# Nanobody mutations at the interface with a Vibrio TusA family sulfurtransferase

Target, a TusA family sulfurtransferase from Vibrio: MKLKQLDAKSVKCPDLTVVVRRFIFREIASDCVAHVITCEPLSTERISHMVHQLEWELLSQHVENGEYHFLIRKP

Starting binder, a nanobody of 122 residues: QVQLVESGGGLVQAGGSLRLSCAASGRTISTYTMGWFRQAPGKERDIVAAILGSTSIKYYADSVKGRFTISRDNAKNTVYLQMNSLKPEDTAVYYCNAQLPPTVYGSGYESWGQGTQVTVSS

Folding the sequences together gives this model.
């Protein structure tokens, strides 16, 4: 299992969920963890909703240093 | 350019402990995502633990949660892996990894150490 990261701090809604979904779909194998970093204020709501709808696993979410951090795993 | 050198590997009995060190040079690692990976013979290289960027956020593989602890000492430019309650299935070459994430516009950065062998006897 590998860790793959995306710095999406430059991405704003409405594009944020599209960019993040595409990254995870295209770059993350089912045995890998995605680490996604955002600054968009609605990130927690939008990313967690997307992850739930796609039946991916949200391992953790955290806000630190003005950044939103998500660890996501594809089952 | 970040150069990584692991140390602290060796042979240990099951139930024992080891502390791995990863000394970094070339750049300070305080903003890098620092990780430990391991590869057993005939297996893929798997993540063990990581510290995410300049944050306090840590990730652990399910197989090592509660037994292993990753830490970073920015003053020494060094990352550690404390391995307790070791099992034979922890036997592998352990690699240190440093990453800066790619953005939507540009590539990231990744560097690996040469690895240190950990062997856990039953």
């Amino acid at each position: 299992m590998k860790l793959k990261q995306l710095d999406a701090k430059s991405v704003k809604c409405p594009d944020l969920t599209v960019v993040v979904r595409r990254f995870i779909f295209r770059e993350i194998a089912s045995d890998c963890v995605a680490h996604v970093i955002t600054c968009e204020p609605l990130s927690t709501e939008r990313i967690s909703h997307m992850v739930h709808q796609l039946e991916w696993e949200l391992l953790s979410q955290h806000v630190e240093n003005g950044e939103y951090h998500f660890l996501i795993r594809k089952p | 350019q970040v150069q990584l050198v692991e140390s602290g590997g060796g042979l240990v009995q099951a139930g024992g402990s080891l502390r791995l060190s990863c000394a970094a040079s070339g750049r300070t690692i305080s903003t890098y995502t620092m990780g430990w990976f391991r590869q057993a013979p005939g297996k893929e290289r798997d993540i063990v633990a990581a510290i995410l960027g300049s944050t306090s956020i840590k990730y652990y593989a399910d197989s090592v949660k509660g037994r292993f602890t990753i830490s970073r000492d920015n003053a020494k430019n060094t990352v550690y892996l404390q391995m307790n309650s070791l099992k034979p299935e922890d036997t592998a070459v352990y690699y240190c990894n440093a990453q800066l994430p790619p953005t939507v516009y540009g590539s990231g950065y990744e560097s690996w150490g040469q690895g240190t062998q950990v062997t856990v006897s039953s």

The site lies mainly on the target's strands. The binder's CDR2 covers target H35, H62, E64, H69 and L71, its CDR3 runs along target Q5, D7 and V11, and its CDR1 reaches target Q5. The framework meets target M1 and L3. Numbering is sequential along each chain rather than following an antibody scheme.

All structures and binding effects here are model predictions, not experimental findings. Each design adds mutations to the working design, the best so far, and replaces it only if predicted to bind better.

## 1. L52→F + S56→T

For the L52→F + S56→T variant, the predicted strength of binding grows. In CDR2, F52 keeps the leucine's contacts with target H35 and L71 and also reaches L3. T56 preserves the serine's hydrogen bonds to target E64 while adding close contact with it, and binder Q99 gains a hydrogen bond to target Q5. Both larger side chains plausibly fill spare room, though their contributions cannot be separated. This becomes the working design.

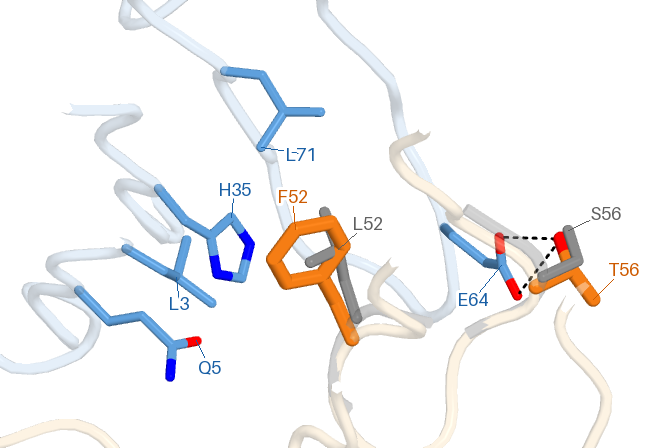
L52→F + S56→T near target L3, H35, E64 and L71, with old side chains gray, new ones orange and target residues blue. Dashes in these pictures mark polar contacts in a single prediction; the text follows the consensus of the predictions, so the two can differ.

## 2. Y59→V + T103→S

The complex with the binder bearing Y59→V + T103→S is predicted to be far looser than with the working design. Y59 in CDR2 lies against target V33, L59 and L71, and T103 in CDR3 against target D7. Both replacements are smaller and may leave gaps, but the model cannot place this binder reliably, so its contacts are unknown.

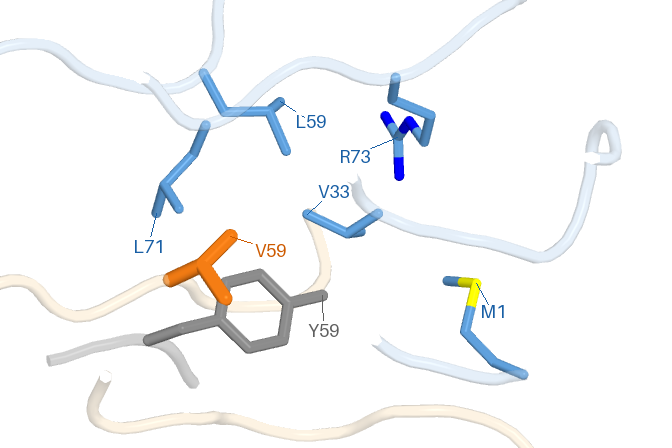
Y59→V with target V33, L59 and L71.

## 3. P101→S + V104→I

The prediction for P101→S + V104→I is much weaker binding. In CDR3, P101 rests on target Q5 and D7, and V104 on target V11. Serine frees a backbone that proline restrains, while isoleucine adds a little nonpolar bulk. No dependable complex emerges to show which matters.

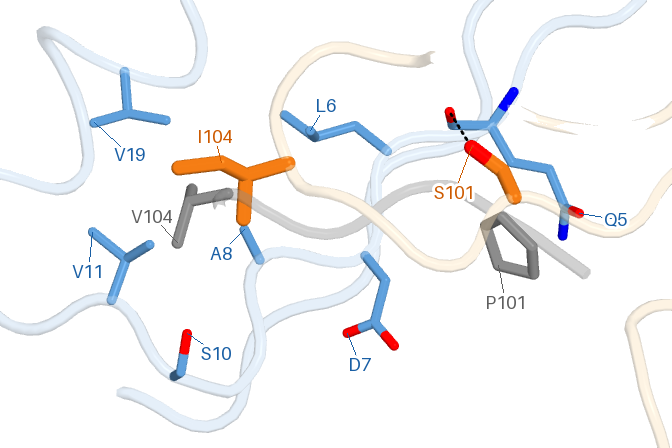
P101→S + V104→I with target Q5, D7 and V11.

## 4. F52→L + P101→Y

For F52→L + P101→Y, modelled binding deteriorates sharply, and the binder's position becomes uncertain. F52 spans target L3, H35 and L71, but leucine here is compatible with the starting complex. Suspicion therefore falls more on tyrosine, a bulky substitute for the compact proline beside target Q5 and D7.

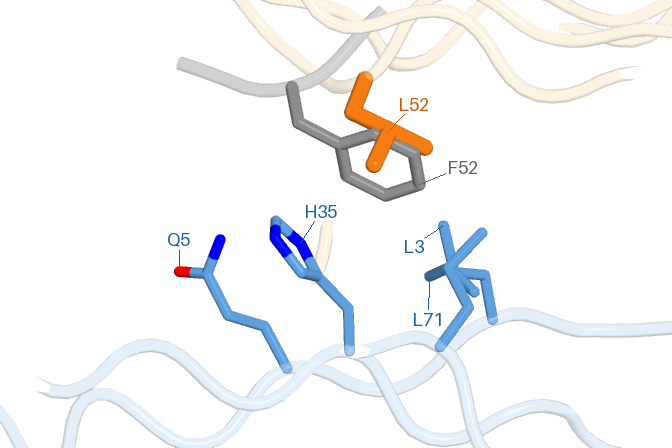
F52→L with target L3, H35 and L71.

## 5. T55→S + P102→N

With T55→S + P102→N, the binder is expected to bind less tightly. T55 in CDR2 sits against target E64, whereas serine, lacking its methyl group, only grazes E64 and H69. In CDR3, N102 keeps the proline's backbone hydrogen bond with target D7 and adds bonds to the backbone of Q5. However, binder Q99 loses its bond to Q5 and binder T103 its contact with D7. These losses may outweigh the new bonds.

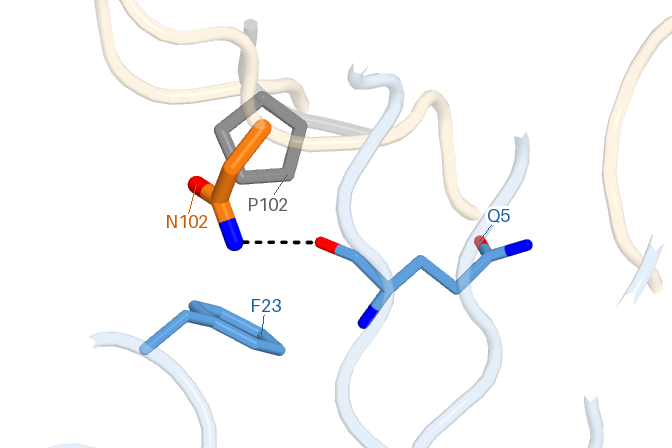
P102→N with target Q5 and F23.

## 6. T55→Y + Y105→T

If T55→Y + Y105→T is introduced, binding is predicted to weaken. Y55 extends from target E64 to E67 and H69 and hydrogen-bonds to E67, but neighbouring binder T56 loses a hydrogen bond and its close fit to E64. In CDR3, the light touch of Y105 on target S10 gives way to no lasting contact. The ring at 55 may gain its reach at its neighbour's expense.

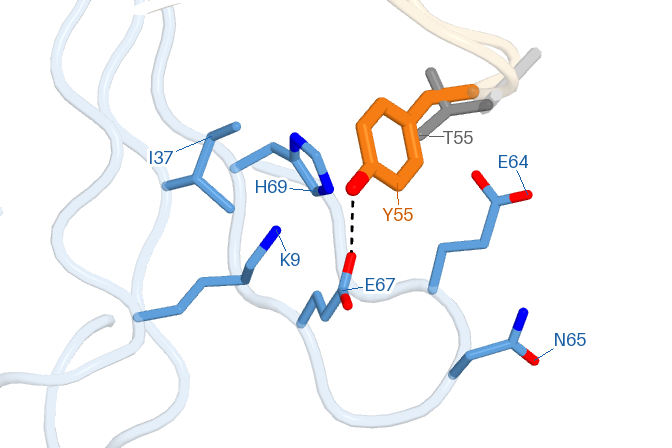
T55→Y with target E64, E67 and H69.

## 7. T33→E + I57→V

For the T33→E + I57→V variant, predicted binding falls steeply, with no trustworthy placement on the target. T33 in CDR1 fits against target Q5 and hydrogen-bonds to it, an arrangement that a longer, charged glutamate may not reproduce. In CDR2, valine offers less surface than I57 to cover target H62 and H69.

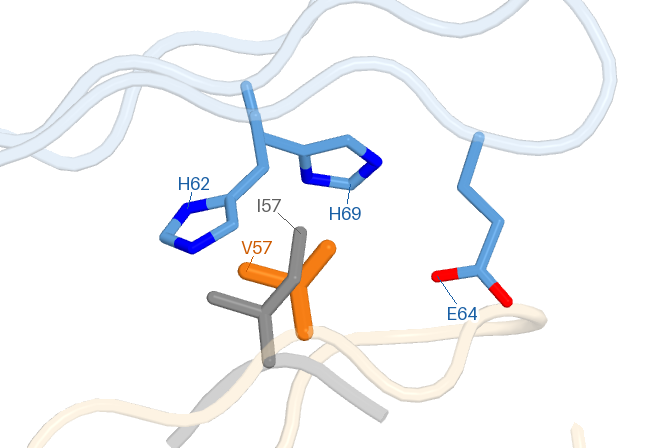
I57→V with target H62, E64 and H69.

## 8. I57→F + P102→S

The complex with the binder bearing I57→F + P102→S is predicted to be tighter. F57 retains target H62 and H69 and adds S60, Q61 and L71, suggesting that a broad ring suits this strand surface. S102 keeps the backbone bond with target D7 and adds bonds to the backbone of Q5, helped by an amide hydrogen that proline lacks. N102 makes the same bonds in design 5, so they alone do not ensure a gain.

Elsewhere, binder R45 bonds to the backbone of target M1, binder P101 reaches L6, and binder Q99 switches from Q5 to the backbone of L3. Binder Y59 loses target V33. Both mutations enter the working design.

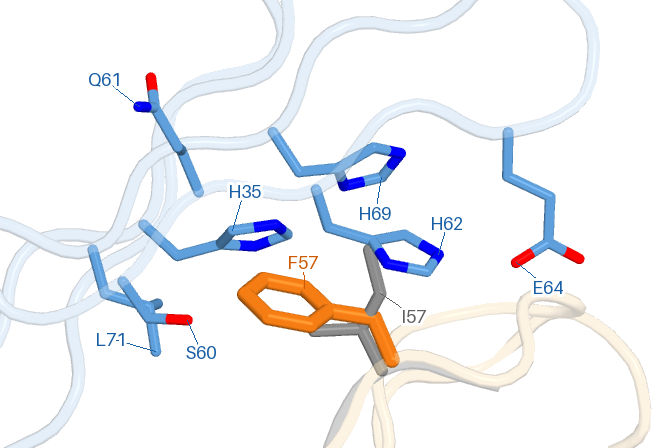
I57→F with target S60, Q61, H62, H69 and L71.

## 9. F52→M + L100→G

The prediction for F52→M + L100→G is a large loss of binding. M52 keeps target H35 and L71 but loses L3. Position 100 in CDR3 only brushes target Q5 before and after, though glycine may loosen the loop. Binder T33 picks up target L3 and H35, while framework D46 and I47 lose their hydrogen bonds to target M1, and I47 its contact with L3. The hold on the target's N-terminus appears to slip.

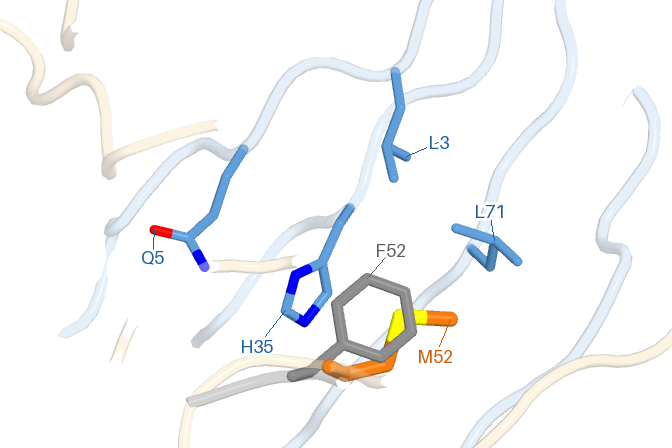
F52→M with target L3, H35 and L71.

## 10. T55→S + T103→S

For T55→S + T103→S, modelled binding deteriorates greatly. Each mutation removes a methyl group and keeps a hydroxyl. The firm contact of T55 with target E64 fades to a glancing one with E64 and H69, and that of T103 with target D7 to a glancing one with L6 and D7. Threonine seems to provide fit as well as polarity at one or both positions.

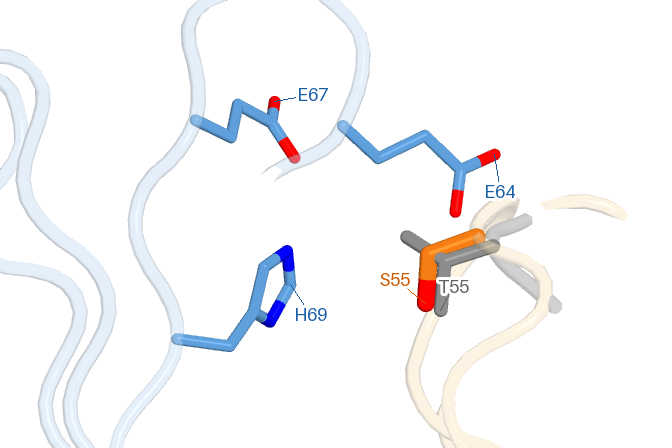
T55→S with target E64, E67 and H69.

## 11. T33→P + Q99→N

With T33→P + Q99→N, the binder is expected to bind far less tightly, and its orientation is unresolved. Proline lacks the hydroxyl that T33 offers target Q5. Asparagine is one carbon shorter than Q99 in CDR3 and may fall short of the backbone of target L3. Either could loosen the hold on this strand.

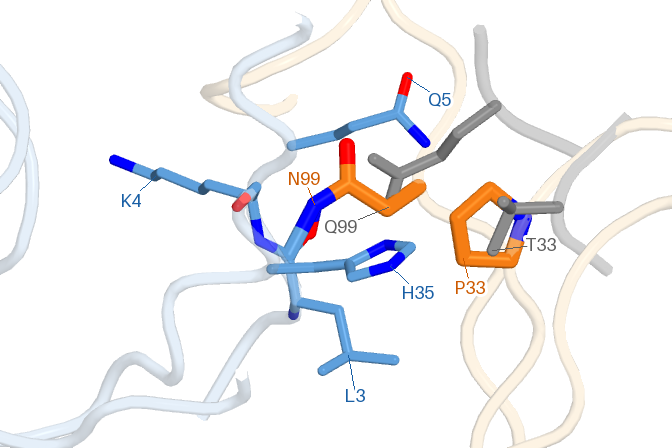
T33→P + Q99→N with target L3, Q5 and H35.

## 12. F57→K + S102→N

If F57→K + S102→N is introduced, binding is predicted to weaken severely, leaving no credible docked structure. Lysine puts a flexible, charged chain where the ring covers target S60, Q61, H62, H69 and L71. Asparagine can make the bonds that S102 makes with target Q5 and D7, as design 5 shows, so the lost ring is the likelier cause.

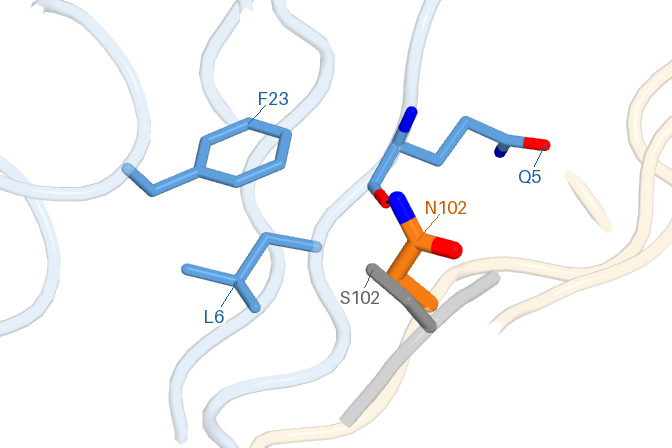
S102→N with target Q5, L6 and F23.

## 13. F52→L + T55→N

For the F52→L + T55→N variant, the predicted strength of binding shrinks drastically. Leucine reduces the surface available to target L3, H35 and L71, while asparagine removes the branched shape that T55 presents to target E64. CDR2 may thus be weakened in both places, but the modelled complex is too uncertain to confirm this.

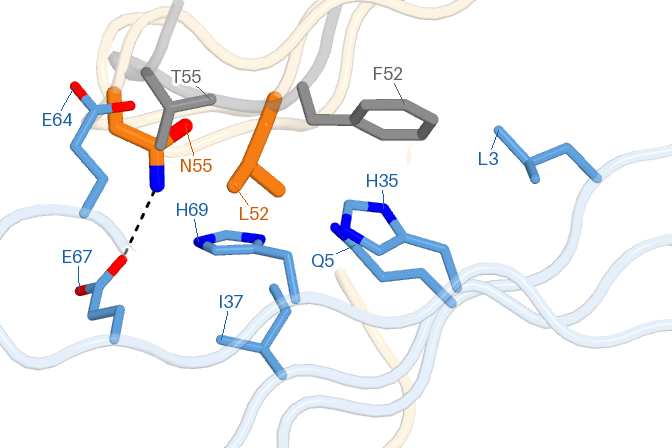
F52→L + T55→N with target L3, H35, E64 and H69.

## 14. F52→Y + V104→N

The complex with the binder bearing F52→Y + V104→N is predicted to be much looser, with no well-defined geometry. Tyrosine adds a hydroxyl to the ring lying against target L3, H35 and L71. Asparagine replaces a valine that lightly touches target L6, D7, S10, V11 and V19. Both bring polar groups to partly nonpolar surroundings, where shedding water may be costly.

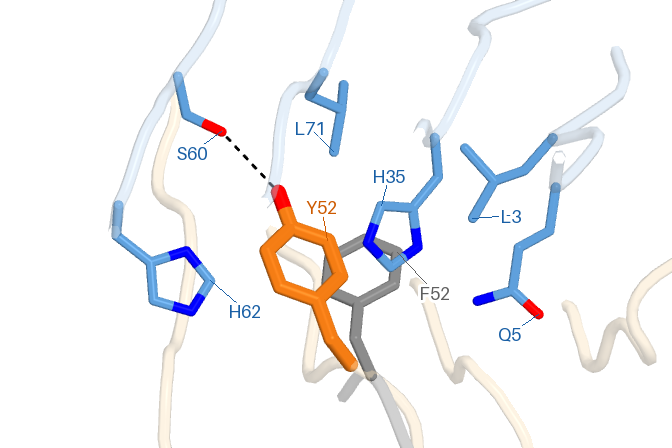
F52→Y with target L3, H35 and L71.

## 15. T55→D + Y59→K

The prediction for T55→D + Y59→K is far poorer binding. Aspartate places a negative charge at the position touching target E64, and lysine places a positive one where Y59 meets nonpolar L71. Repulsion and charge burial are plausible penalties, although no reliable structure is available to check them.

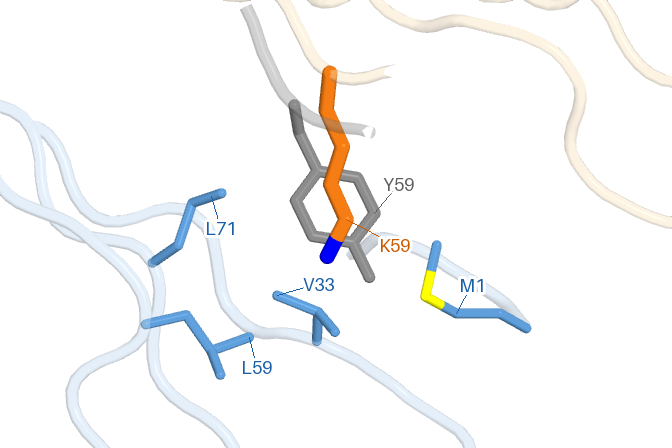
Y59→K with target V33, L59 and L71.

## 16. F57→Q + T103→N

For F57→Q + T103→N, modelled binding declines steeply, and the binder has no convincing position. Glutamine lacks the flat face that F57 lays across target H62, H69, L71 and their neighbours. Asparagine changes the shape that T103 presents to target D7. The result fits a preference for nonpolar bulk at 57 without isolating it.

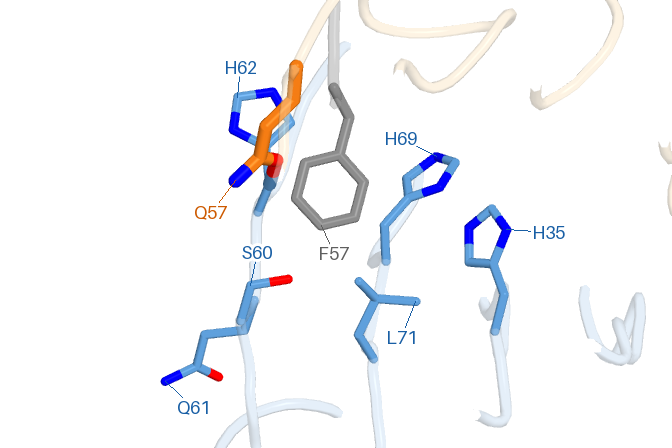
F57→Q with target S60, H62, H69 and L71.

## 17. S54→H + T55→N

With S54→H + T55→N, the binder is expected to bind less tightly. In CDR2, H54 presses against target E64, which serine only skims, but N55 gives up the threonine's contact and finds no stable substitute. Binder T56 loses its backbone bond and close fit to E64, and binder F57 loses target S60. The new histidine contact apparently cannot offset the disturbance along the loop.

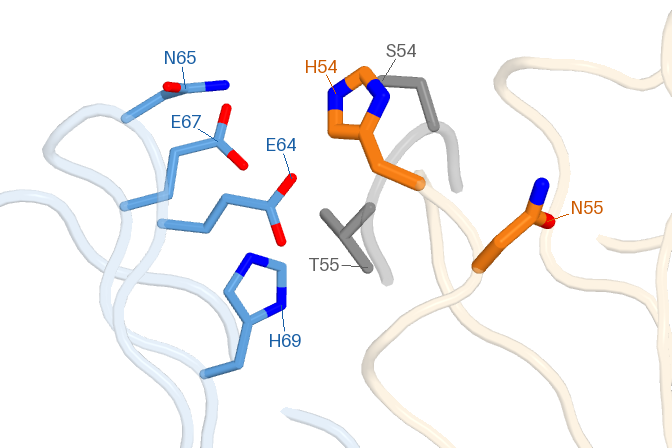
S54→H + T55→N with target E64, E67 and H69.

## 18. Y59→I + V104→I

If Y59→I + V104→I is introduced, binding is predicted to improve. I59 keeps the tyrosine's contact with target L71, and I104 settles against target V11, which valine only brushes in the working design. Both pairings are nonpolar. Binder D46 gains close contact with target M1, while binder R45 loses its backbone bond there. V104→I also appears in design 3, so the loss there may owe more to P101→S. Both isoleucines join the working design.

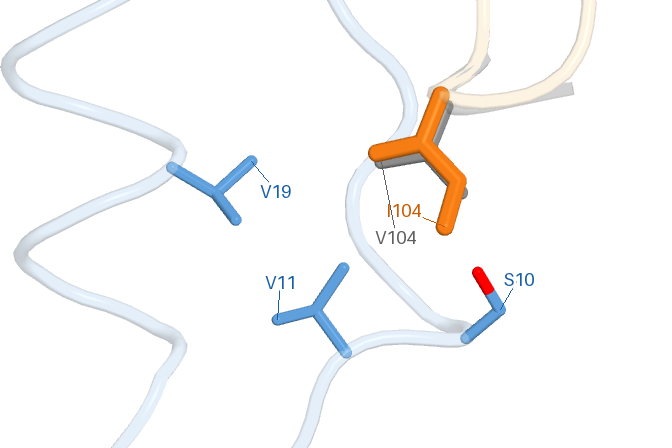
V104→I with target S10, V11 and V19.

## 19. P101→S + S102→Q

For the P101→S + S102→Q variant, predicted binding drops sharply. S101 keeps the proline's contacts with target Q5, L6 and D7 and adds a hydrogen bond to Q5. Q102 retains the backbone pairing with Q5 and D7 but loses the serine's additional bond to Q5, instead touching target L6 and F23 and bonding to E27. Binder T103 regains contact with D7.

These mostly richer contacts do not explain the result. Every design that replaces P101 fares much worse, which suggests that its rigidity matters. The working design is unchanged.

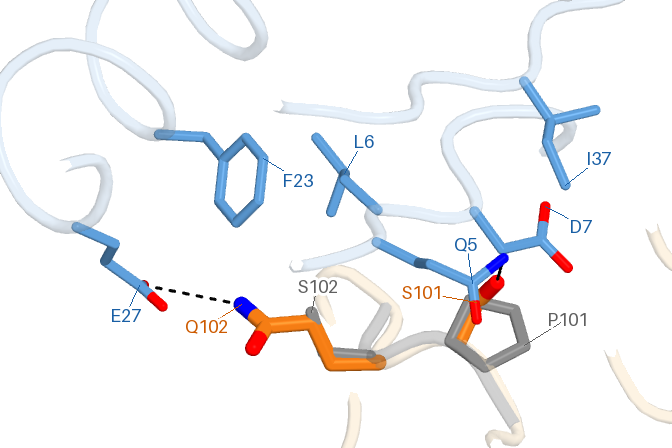
P101→S + S102→Q with target Q5, D7, F23 and E27.

## The final design

Design 18 is the best overall. It carries L52→F + S56→T + I57→F + Y59→I + P102→S + V104→I and is predicted to bind far better than the starting binder, with a confidently modelled interface.

Final sequence: QVQLVESGGGLVQAGGSLRLSCAASGRTISTYTMGWFRQAPGKERDIVAAIFGSTTFKIYADSVKGRFTISRDNAKNTVYLQMNSLKPEDTAVYYCNAQLPSTIYGSGYESWGQGTQVTVSS

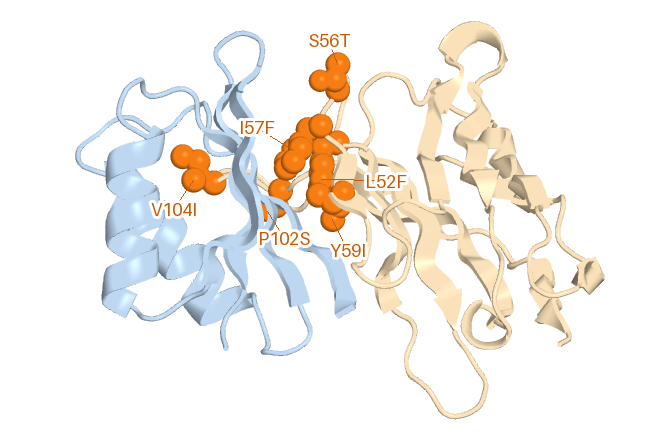
The whole final complex, with the target pale blue, the binder pale orange and side chains that differ from the start as orange spheres.

## What the target favors in a binder

Because every design changes two positions, preferences for single residues are inferences. In CDR2, the predictions favor phenylalanine at 52 over target L3, H35 and L71, and at 57 over target S60, H62, H69 and L71. Isoleucine at 59 also meets L71. Threonines at 55 and 56 fit against target E64, with T56 supplying hydrogen bonds.

In CDR3, the predictions favor a rigid proline at 101, a small serine at 102 pairing with the backbone of target Q5 and D7, and isoleucine at 104 against target V11. They also favor retaining the binder's T33 at target Q5, its Q99 at the backbone of L3, and its framework D46 and I47 at M1. Binder E44 remains near the like-charged target D31, a possible repulsion left untested.

The predictions disfavor charged or polar replacements at binder positions 57 and 59, and every tested replacement of T33, F52, T55, P101 or T103. Extra contacts alone are a poor guide, particularly when they come at the cost of the existing bonds to target E64 or M1.